# Reading the interface of a minibinder against a cupin protein

The target is Cupin type-2 domain-containing protein, from unclassified Chitinophagaceae.

Target sequence: MRSSIIFLIIFTLCTISCKHKDNSIKDKSPAVKELPDTSFWNKAVSKFDTSNYVIQLKHMQEFYDVPGEFGYIGEGKDYGFSSLSFILTNTQPNGGPPLHVHKSEEAHILHEGSILYTMGDKTFTATGPYIVRIPAGVPHTFLNTGDKELHLTAAFPTNVISYTELGRNPLVKDTSVYKKKHKHNSQHN

Starting minibinder: MLDLLEFYDEIDEKLEGVDDPDEAVRILAEHLRANPGEDLEQKIDVVHALAAHWAHQNKTGDPELDAERAAYLDRAVEELAEEVRRA

Modelled complex:
Amino acid sequence: MRSSIIFLIIFTLCTISCKHKDNSIKDKSPAVKELPDTSFWNKAVSKFDTSNYVIQLKHMQEFYDVPGEFGYIGEGKDYGFSSLSFILTNTQPNGGPPLHVHKSEEAHILHEGSILYTMGDKTFTATGPYIVRIPAGVPHTFLNTGDKELHLTAAFPTNVISYTELGRNPLVKDTSVYKKKHKHNSQHN
Amino acid sequence: MLDLLEFYDEIDEKLEGVDDPDEAVRILAEHLRANPGEDLEQKIDVVHALAAHWAHQNKTGDPELDAERAAYLDRAVEELAEEVRRA
């Protein structure tokens, strides 16, 4: 209770910078493809021939989380890994996943751009190039605060990714993004 | 808006200051058993995450002991999950 309440209170008090530019922000926010309401880990993974050493993104399971967080899930058991899994994202401006936890630790690798994180009770910005450490079981989420698409790589020390959504991303100021209807996704980047 | 964050936070609050892994397991078990419902698998996942978080926060600095404690908690939650699924 306390951590969540403190989170929400802090989130709501100091978020004025984007509002004062609203003449332009809405128009630039998402080149976001509309996706189904269900995302992350709901789909059977297509069979992959593990004799191949190269795993192309077209062979990985796609996902999309509102707002603007899409990418590819490489759950290692499906690709010949015994102890590694990866997620490769295309995080749009103002995009990010829901607030969530993993059973395992996670590393985020970013070469360019800036991401605003919530990690437990802490909120901070990291500017690439970086590695961010996410301890096991810690509630976390993030938001691309820049004006360009980010290519974030997540690495997990397990060939099965645990993922539990705890709620909406508290860093998203414009909650109307969660009321939009999702259309069938017919294309990918 | 999902009750899962509130569920996580309630348990995490009860774990505050607990430094005995058996007491941590007892708290996790008590709370999961007391909160049945349609979201049982998601609540089990939250309990797994809380066990991992507690183990991380209560590292002793001895890597072998820390790994044993994390494995103990993980196994205890797996057994608890099997129990509550059968209930």
């Amino acid at each position: 209770m306390r951590s969540s309440i403190i989170f929400l209170i802090i989130f709501t008090l100091c978020t004025i910078s984007c509002k004062h530019k609203d003449n332009s922000i809405k128009d630039k926010s998402p080149a976001v493809k509309e996706l189904p309401d269900t995302s992350f880990w709901n789909k059977a993974v297509s069979k992959f021939d593990t004799s191949n050493y190269v795993i192309q993104l077209k062979h990985m399971q796609e996902f999309y989380d509102v707002p603007g967080e899409f990418g590819y899930i490489g759950e290692g058991k499906d690709y010949g890994f015994s102890s590694l899994s990866f997620i490769l994202t295309n995080t749009q401006p103002n995009g990010g996943p829901p607030l969530h936890v993993h059973k395992s630790e996670e590393a985020h690798i970013l070469h360019e751009g800036s991401i605003l994180y919530t990690m437990g009770d802490k909120t901070f910005t990291a500017t690439g190039p970086y590695i961010v450490r996410i301890p096991a079981g810690v509630p976390h989420t993030f938001l691309n605060t820049g004006d360009k698409e980010l290519h974030l790589t997540a690495a997990f020390p397990t060939n099965v990714i645990s993922y539990t959504e705890l709620g909406r991303n508290p860093l998203v100021k414009d909650t109307s993004v969660y009321k939009k209807k999702h259309k069938h996704n017919s294309q990918h980047n | 808006m999902l009750d899962l964050l509130e569920f996580y936070d309630e348990i995490d609050e009860k774990l505050e200051g607990v430094d005995d892994p058996d007491e941590a397991v007892r708290i996790l078990a008590e709370h999961l058993r007391a909160n049945p419902g349609e979201d049982l698998e998601q609540k089990i996942d939250v309990v797994h995450a809380l066990a991992a978080h507690w183990a991380h926060q209560n590292k002793t600095g001895d890597p072998e002991l820390d790994a044993e404690r994390a494995a103990y908690l993980d196994r205890a939650v797996e057994e608890l999950a099997e129990e509550v699924r059968r209930a």

Every structure and binding outcome here is a computational prediction, and none comes from an experiment.

## Round 1: His56Tyr

What does a larger aromatic ring do in binder helix 3?

Result: Predicted binding is stronger. Tyr56 rests against target Pro135, as histidine did, and adds a hydrogen bond to target Arg133, probably thanks to its far-reaching hydroxyl. The binder shifts, bringing its His53 against target Val138. This variant becomes the parent sequence, on which further replacements are made.

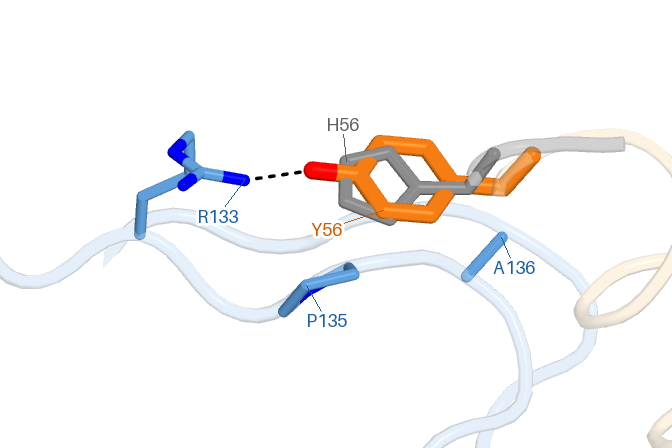
His56Tyr beside target Arg133 and Pro135, with the old side chain gray, the new one orange and target residues blue. Only one of the repeated predictions is pictured each time, with dashes for its possible hydrogen bonds; the discussion ignores those that don't recur across predictions.

## Round 2: Leu5Phe + His53Glu + Asp74Glu

What happens when helices 1, 3 and 4 change together?

Result: Predicted binding is far weaker, with no reliable placement of the binder. In the parent sequence, Leu5 meets target Leu99 and Leu166, His53 hydrogen-bonds to the backbone of target Ala136, and Asp74 pairs with target Lys103. Disturbing any of these could be responsible.

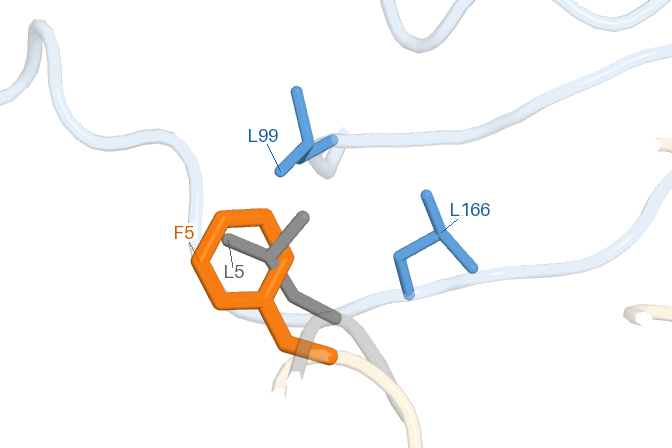
Leu5Phe overlaid on the earlier pose, near target Leu99 and Leu166.

## Round 3: Ala49Ser

Does adding a hydroxyl in helix 3 matter?

Result: Predicted binding is essentially unchanged. The pose moves, but serine, nearly as small as alanine, still lies against target Val101. The parent sequence keeps Ala49.

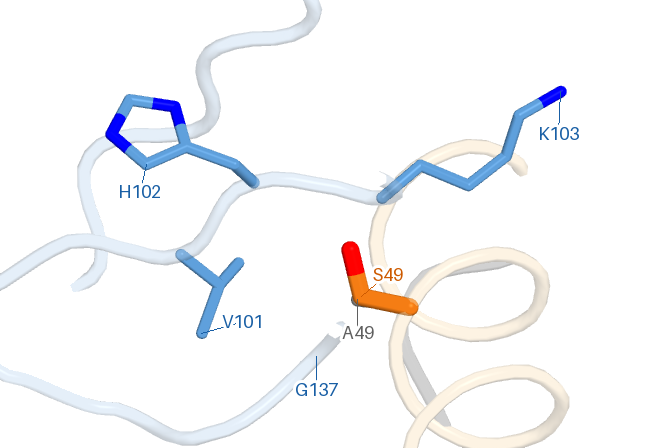
Ala49Ser with target Val101, His102 and Lys103.

## Round 4: Leu4Ile + Tyr8Arg + Tyr56Phe

How does the binder respond to exchanging a leucine and two tyrosines?

Result: The combination is computed to be highly unfavorable, and no dependable pose emerges. Phenylalanine lacks the hydroxyl for bonding to target Arg133, while arginine removes the ring that lay on target Pro139. Both losses are plausible causes, though isoleucine may also fit target Leu166 differently.

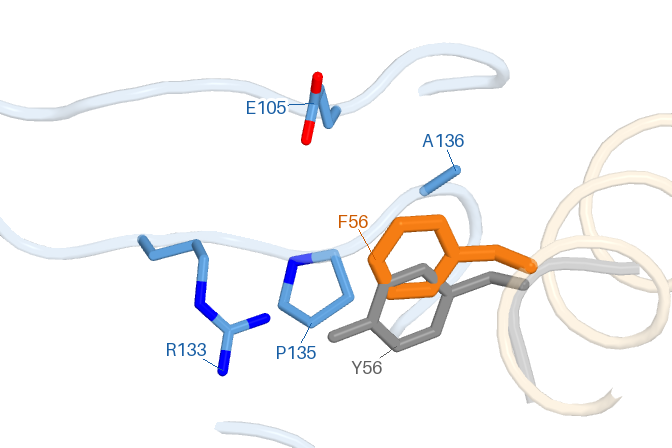
Tyr56Phe superimposed on the earlier pose, beside target Arg133 and Pro135.

## Round 5: Leu4Pro + Val46Ala + Ala52Leu

What follows from a proline in helix 1 and resized side chains in helix 3?

Result: This variant is expected to be a much weaker binder, and its position is uncertain. Proline may distort the helix where Leu4 met target Leu166, and leucine may crowd target Lys103 where Ala52 fitted. Binder Val46 only grazed the target.

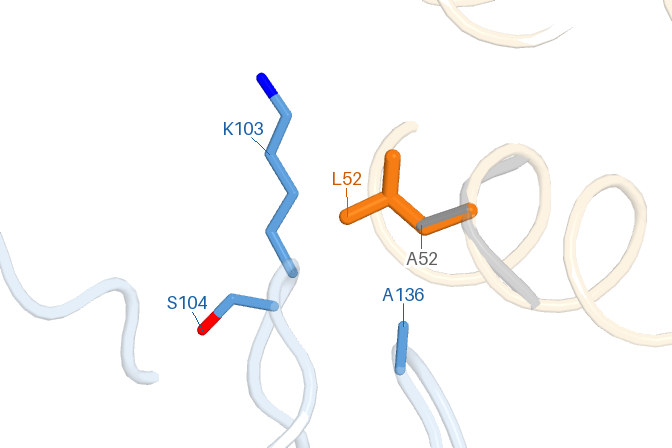
Ala52Leu placed on the earlier pose, near target Lys103 and Ser104.

## Round 6: Asp3Glu + Val46Trp + Ala52Glu

What about two glutamates and a tryptophan?

Result: Predicted binding is much weaker, without a credible pose. Binder Asp3 and Val46 only brushed the target, while Ala52 sat against target Lys103. Glutamate could in principle pair with that lysine, but it or the bulky tryptophan may lack room.

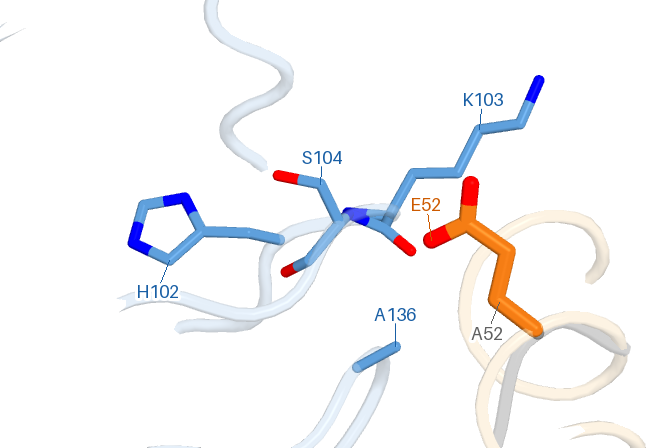
Ala52Glu overlaid on the earlier pose, with target His102, Lys103 and Ser104.

## Round 7: Asp3Glu + Leu4Ile + Leu5Val

How do conservative replacements near the binder's amino terminus fare?

Result: They are computed to be unfavorable. Ile4 and Val5 still touch target Leu166, but position 5 loses its backbone hydrogen bond to that residue and its contact with target Leu99. Valine may be too short to span this hydrophobic patch. Glu3 makes no lasting contact, and in the shifted pose a new hydrogen bond from binder Gln42 to the backbone of target Glu165 does not compensate.

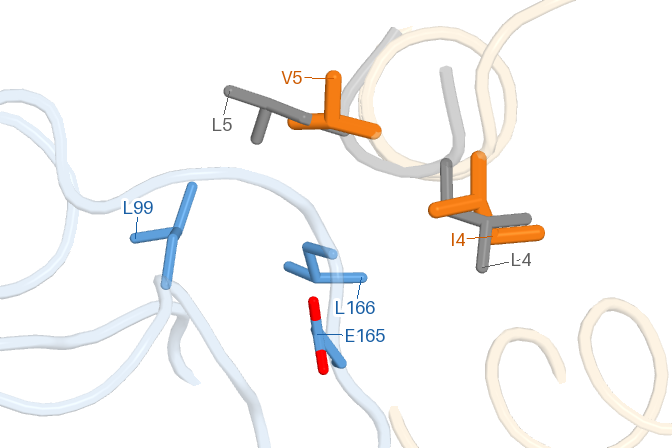
Leu4Ile + Leu5Val beside target Leu99, Glu165 and Leu166.

## Round 8: His53Arg

What changes when histidine gives way to a long, positive side chain in helix 3?

Result: The replacement is computed to be roughly neutral and is not kept. With the binder repositioned, arginine stays against target Gly137 and Val138 but loses the hydrogen bond to the backbone of target Ala136, suggesting that this bond is dispensable.

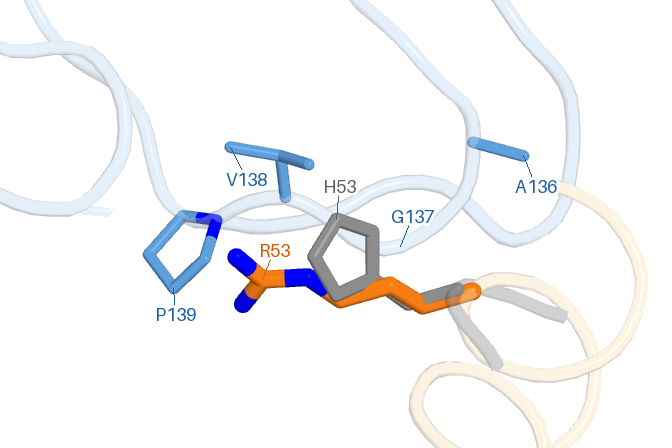
His53Arg along target Ala136, Gly137 and Val138.

## Round 9: Leu5Met + His48Lys + Tyr56Leu

What do methionine, lysine and leucine bring to helices 1 and 3?

Result: A far weaker binder is expected, with no trustworthy pose. Leu56 cannot reproduce the hydrogen bond to target Arg133, Lys48 may repel target Lys103, and flexible Met5 may fit target Leu99 and Leu166 less well. Their effects cannot be separated.

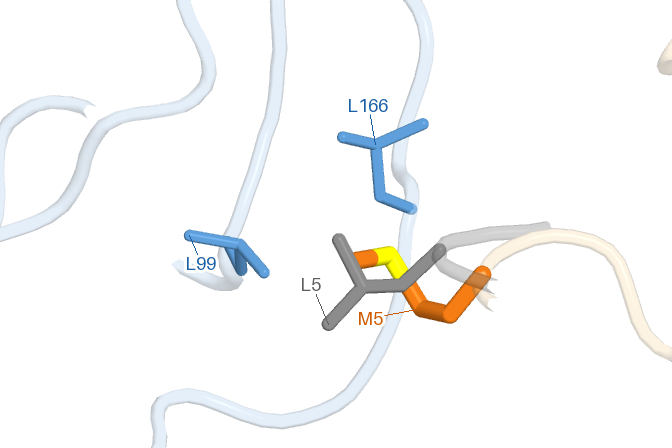
Leu5Met set onto the earlier pose, near target Leu99 and Leu166.

## Round 10: His48Asp + His53Arg + Ala55Leu

What if Arg53 returns with an aspartate and a leucine in the same helix?

Result: Predicted binding is stronger, and all three replacements enter the parent sequence. Where His48 scarcely reached target Lys103, Asp48 lies against it and forms a salt bridge as the pose adjusts. Arg53 behaves as before, and Leu55 has no stable target contact. The new charge pair is the likeliest explanation, although it is not tested alone.

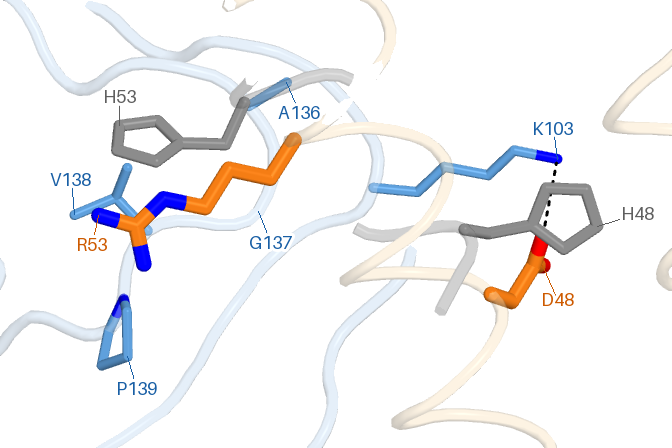
His48Asp + His53Arg with target Lys103, Gly137 and Val138.

## Round 11: Asp9Asn + Ile11Thr + Val25Leu

Do these replacements in helices 1 and 2 make a difference?

Result: Predicted binding stays about level, so the parent sequence stands. Although the pose moves, none of these positions steadily engages the target before or after.

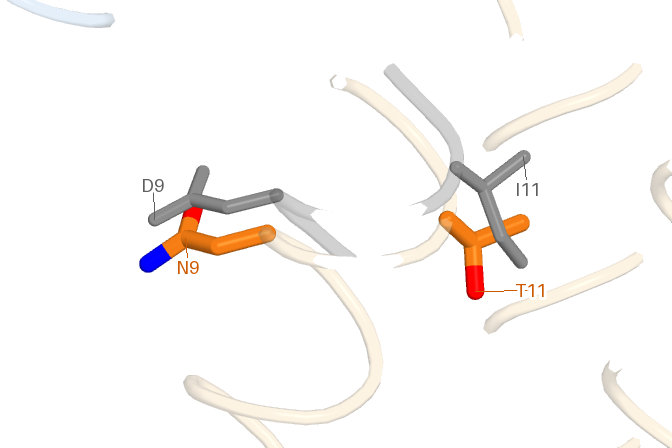
Asp9Asn + Ile11Thr, with no target residue close enough to draw.

## Round 12: Asp12His + Lys59Pro + Glu78Asp

What comes of a loop proline together with replacements in helices 1 and 4?

Result: The set is computed to be favorable and joins the parent sequence. The pose shifts, yet neither the old nor the new residues hold a steady contact with the target, so the contacts do not explain the gain.

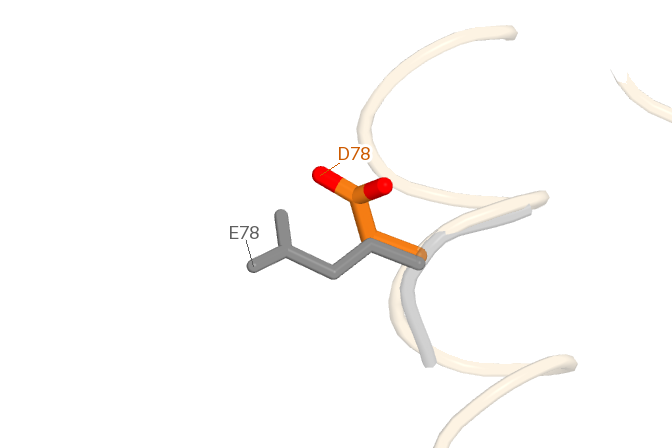
Glu78Asp, with no target residue near enough to appear.

## Round 13: Tyr8Gln

What happens when glutamine takes tyrosine's place in helix 1?

Result: Predicted binding is far weaker, and the binder cannot be reliably placed. Its Tyr8 hydrogen-bonded to the backbone of target Gly137 and lay against target Pro139 and Leu166. Glutamine can also form hydrogen bonds, so tyrosine's reach and broad ring are probably what this site needs.

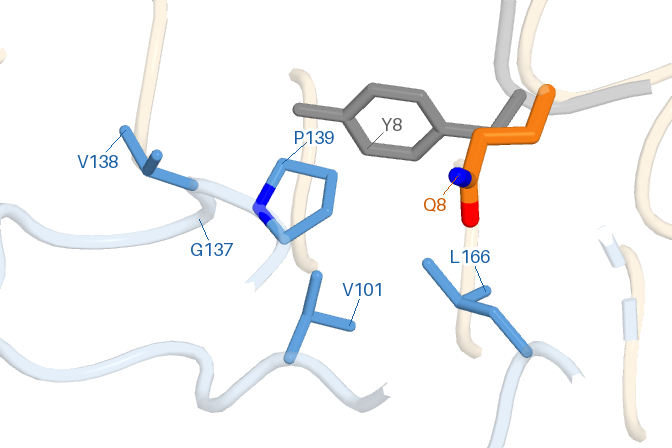
Tyr8Gln overlaid on the earlier pose, among target Gly137, Pro139 and Leu166.

## Round 14: Ala49Asp

How does a negative charge fare at binder position 49?

Result: The variant is expected to bind about equally well and is not carried forward. Aspartate keeps the contact with target Val101 and adds a hydrogen bond to target Thr164. The cost of stripping water from its charge may offset that bond.

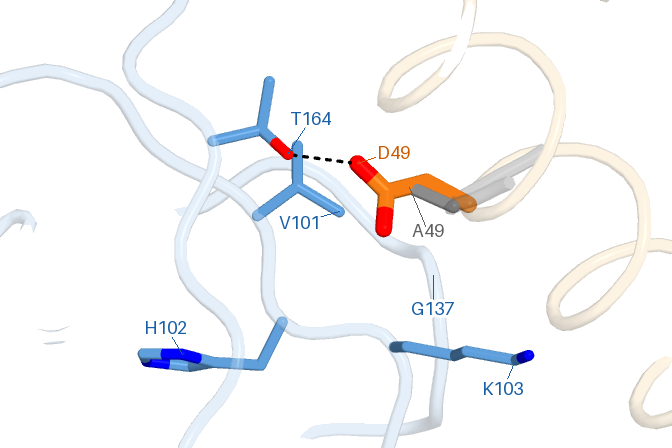
Ala49Asp near target Val101 and Thr164.

## Round 15: Ala49Tyr + Ala52Ile + Tyr56Lys

What if two alanines in helix 3 grow while its tyrosine becomes lysine?

Result: This is computed to be very unfavorable, leaving no convincing pose. The larger residues may crowd target Val101 and Lys103, where the alanines fitted. Lys56 would also bring positive charge toward target Arg133, tyrosine's former partner.

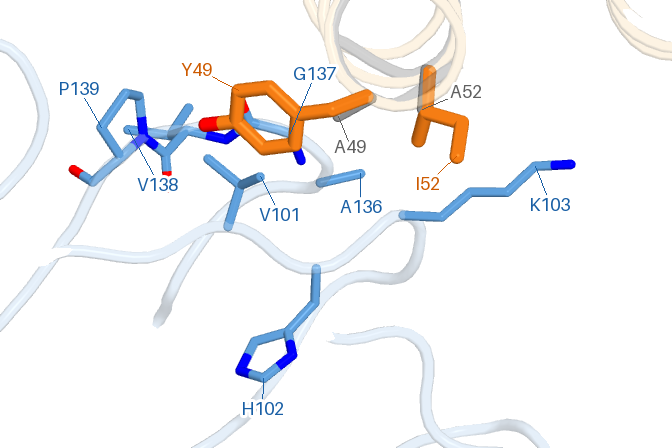
Ala49Tyr + Ala52Ile superimposed on the earlier pose, beside target Val101 and Lys103.

## Round 16: Leu5Gly + Gln42Asn + Arg53Lys

What is the effect of smaller residues in helices 1 and 3?

Result: The design is expected to be a far weaker binder. Gly5 makes a backbone hydrogen bond with target Leu166 but gives up leucine's packing against target Leu99 and Leu166. Asn42 still skims target Thr164, and Lys53 retains target Gly137 and Val138, making the lost hydrophobic contact the leading suspect.

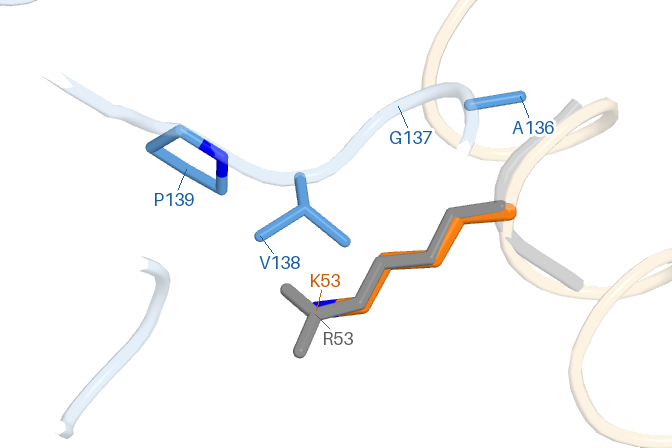
Arg53Lys alongside target Gly137 and Val138.

## Round 17: Asp3Ser + Tyr8Gln + Asp9Phe

How does Gln8 fare when two nearby binder aspartates also change?

Result: Predicted binding is again much weaker, with the pose unresolved. The aspartates had little or no target contact, and round 13 suggests that losing Tyr8 is explanation enough.

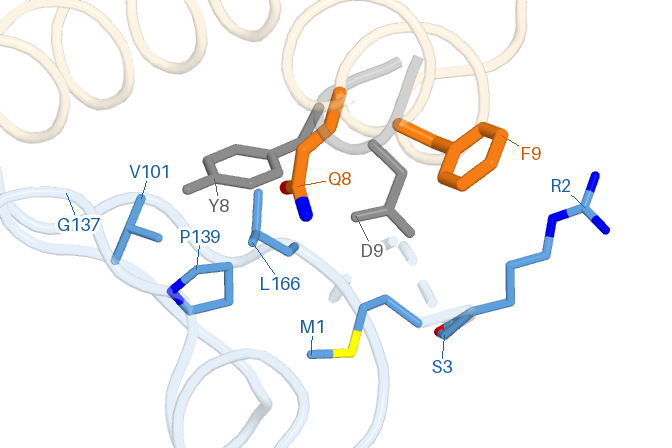
Tyr8Gln + Asp9Phe placed on the earlier pose, with target Gly137, Pro139 and Leu166.

## The final design

The best design comes from round 12 and carries Asp12His + His48Asp + His53Arg + Ala55Leu + His56Tyr + Lys59Pro + Glu78Asp. Its predicted binding is far stronger than the starting design's, and its interface is modelled with confidence.

Final sequence: MLDLLEFYDEIHEKLEGVDDPDEAVRILAEHLRANPGEDLEQKIDVVDALAARWLYQNPTGDPELDAERAAYLDRAVDELAEEVRRA

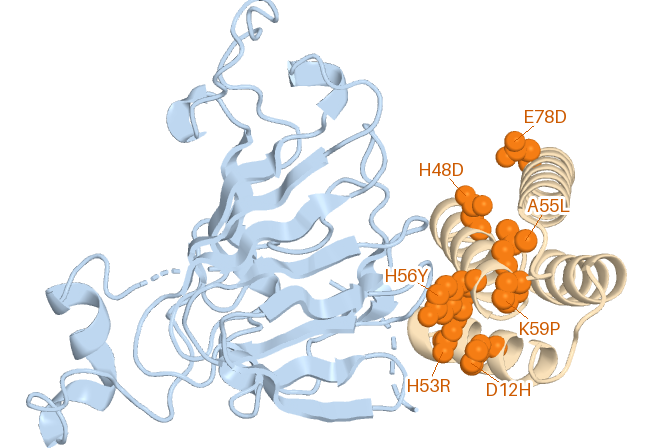
The final complex, with the target pale blue, the binder pale orange and side chains that differ from the start as orange spheres.

## What does this target want from a binder?

In binder helix 1, the predictions favor tyrosine at position 8, reaching the backbone of target Gly137 and covering target Pro139. They also favor leucines at 4 and 5 for the hydrophobic patch of target Leu99 and Leu166.

In helices 3 and 4, they favor Tyr56 against target Arg133 and Pro135 and, on less direct evidence, aspartates at 48 and 74 around target Lys103. Binder Asp45 meets target Thr164 but is never varied. Binder position 49 accepts alanine, serine or aspartate, and 53 accepts histidine or arginine.

The clearest thing to avoid in the binder is losing Tyr8. Combined replacements also argue, less conclusively, against shortening Leu5, removing Tyr56, placing proline at 4 or positive charge at 48, and adding bulk at 46, 49 or 52.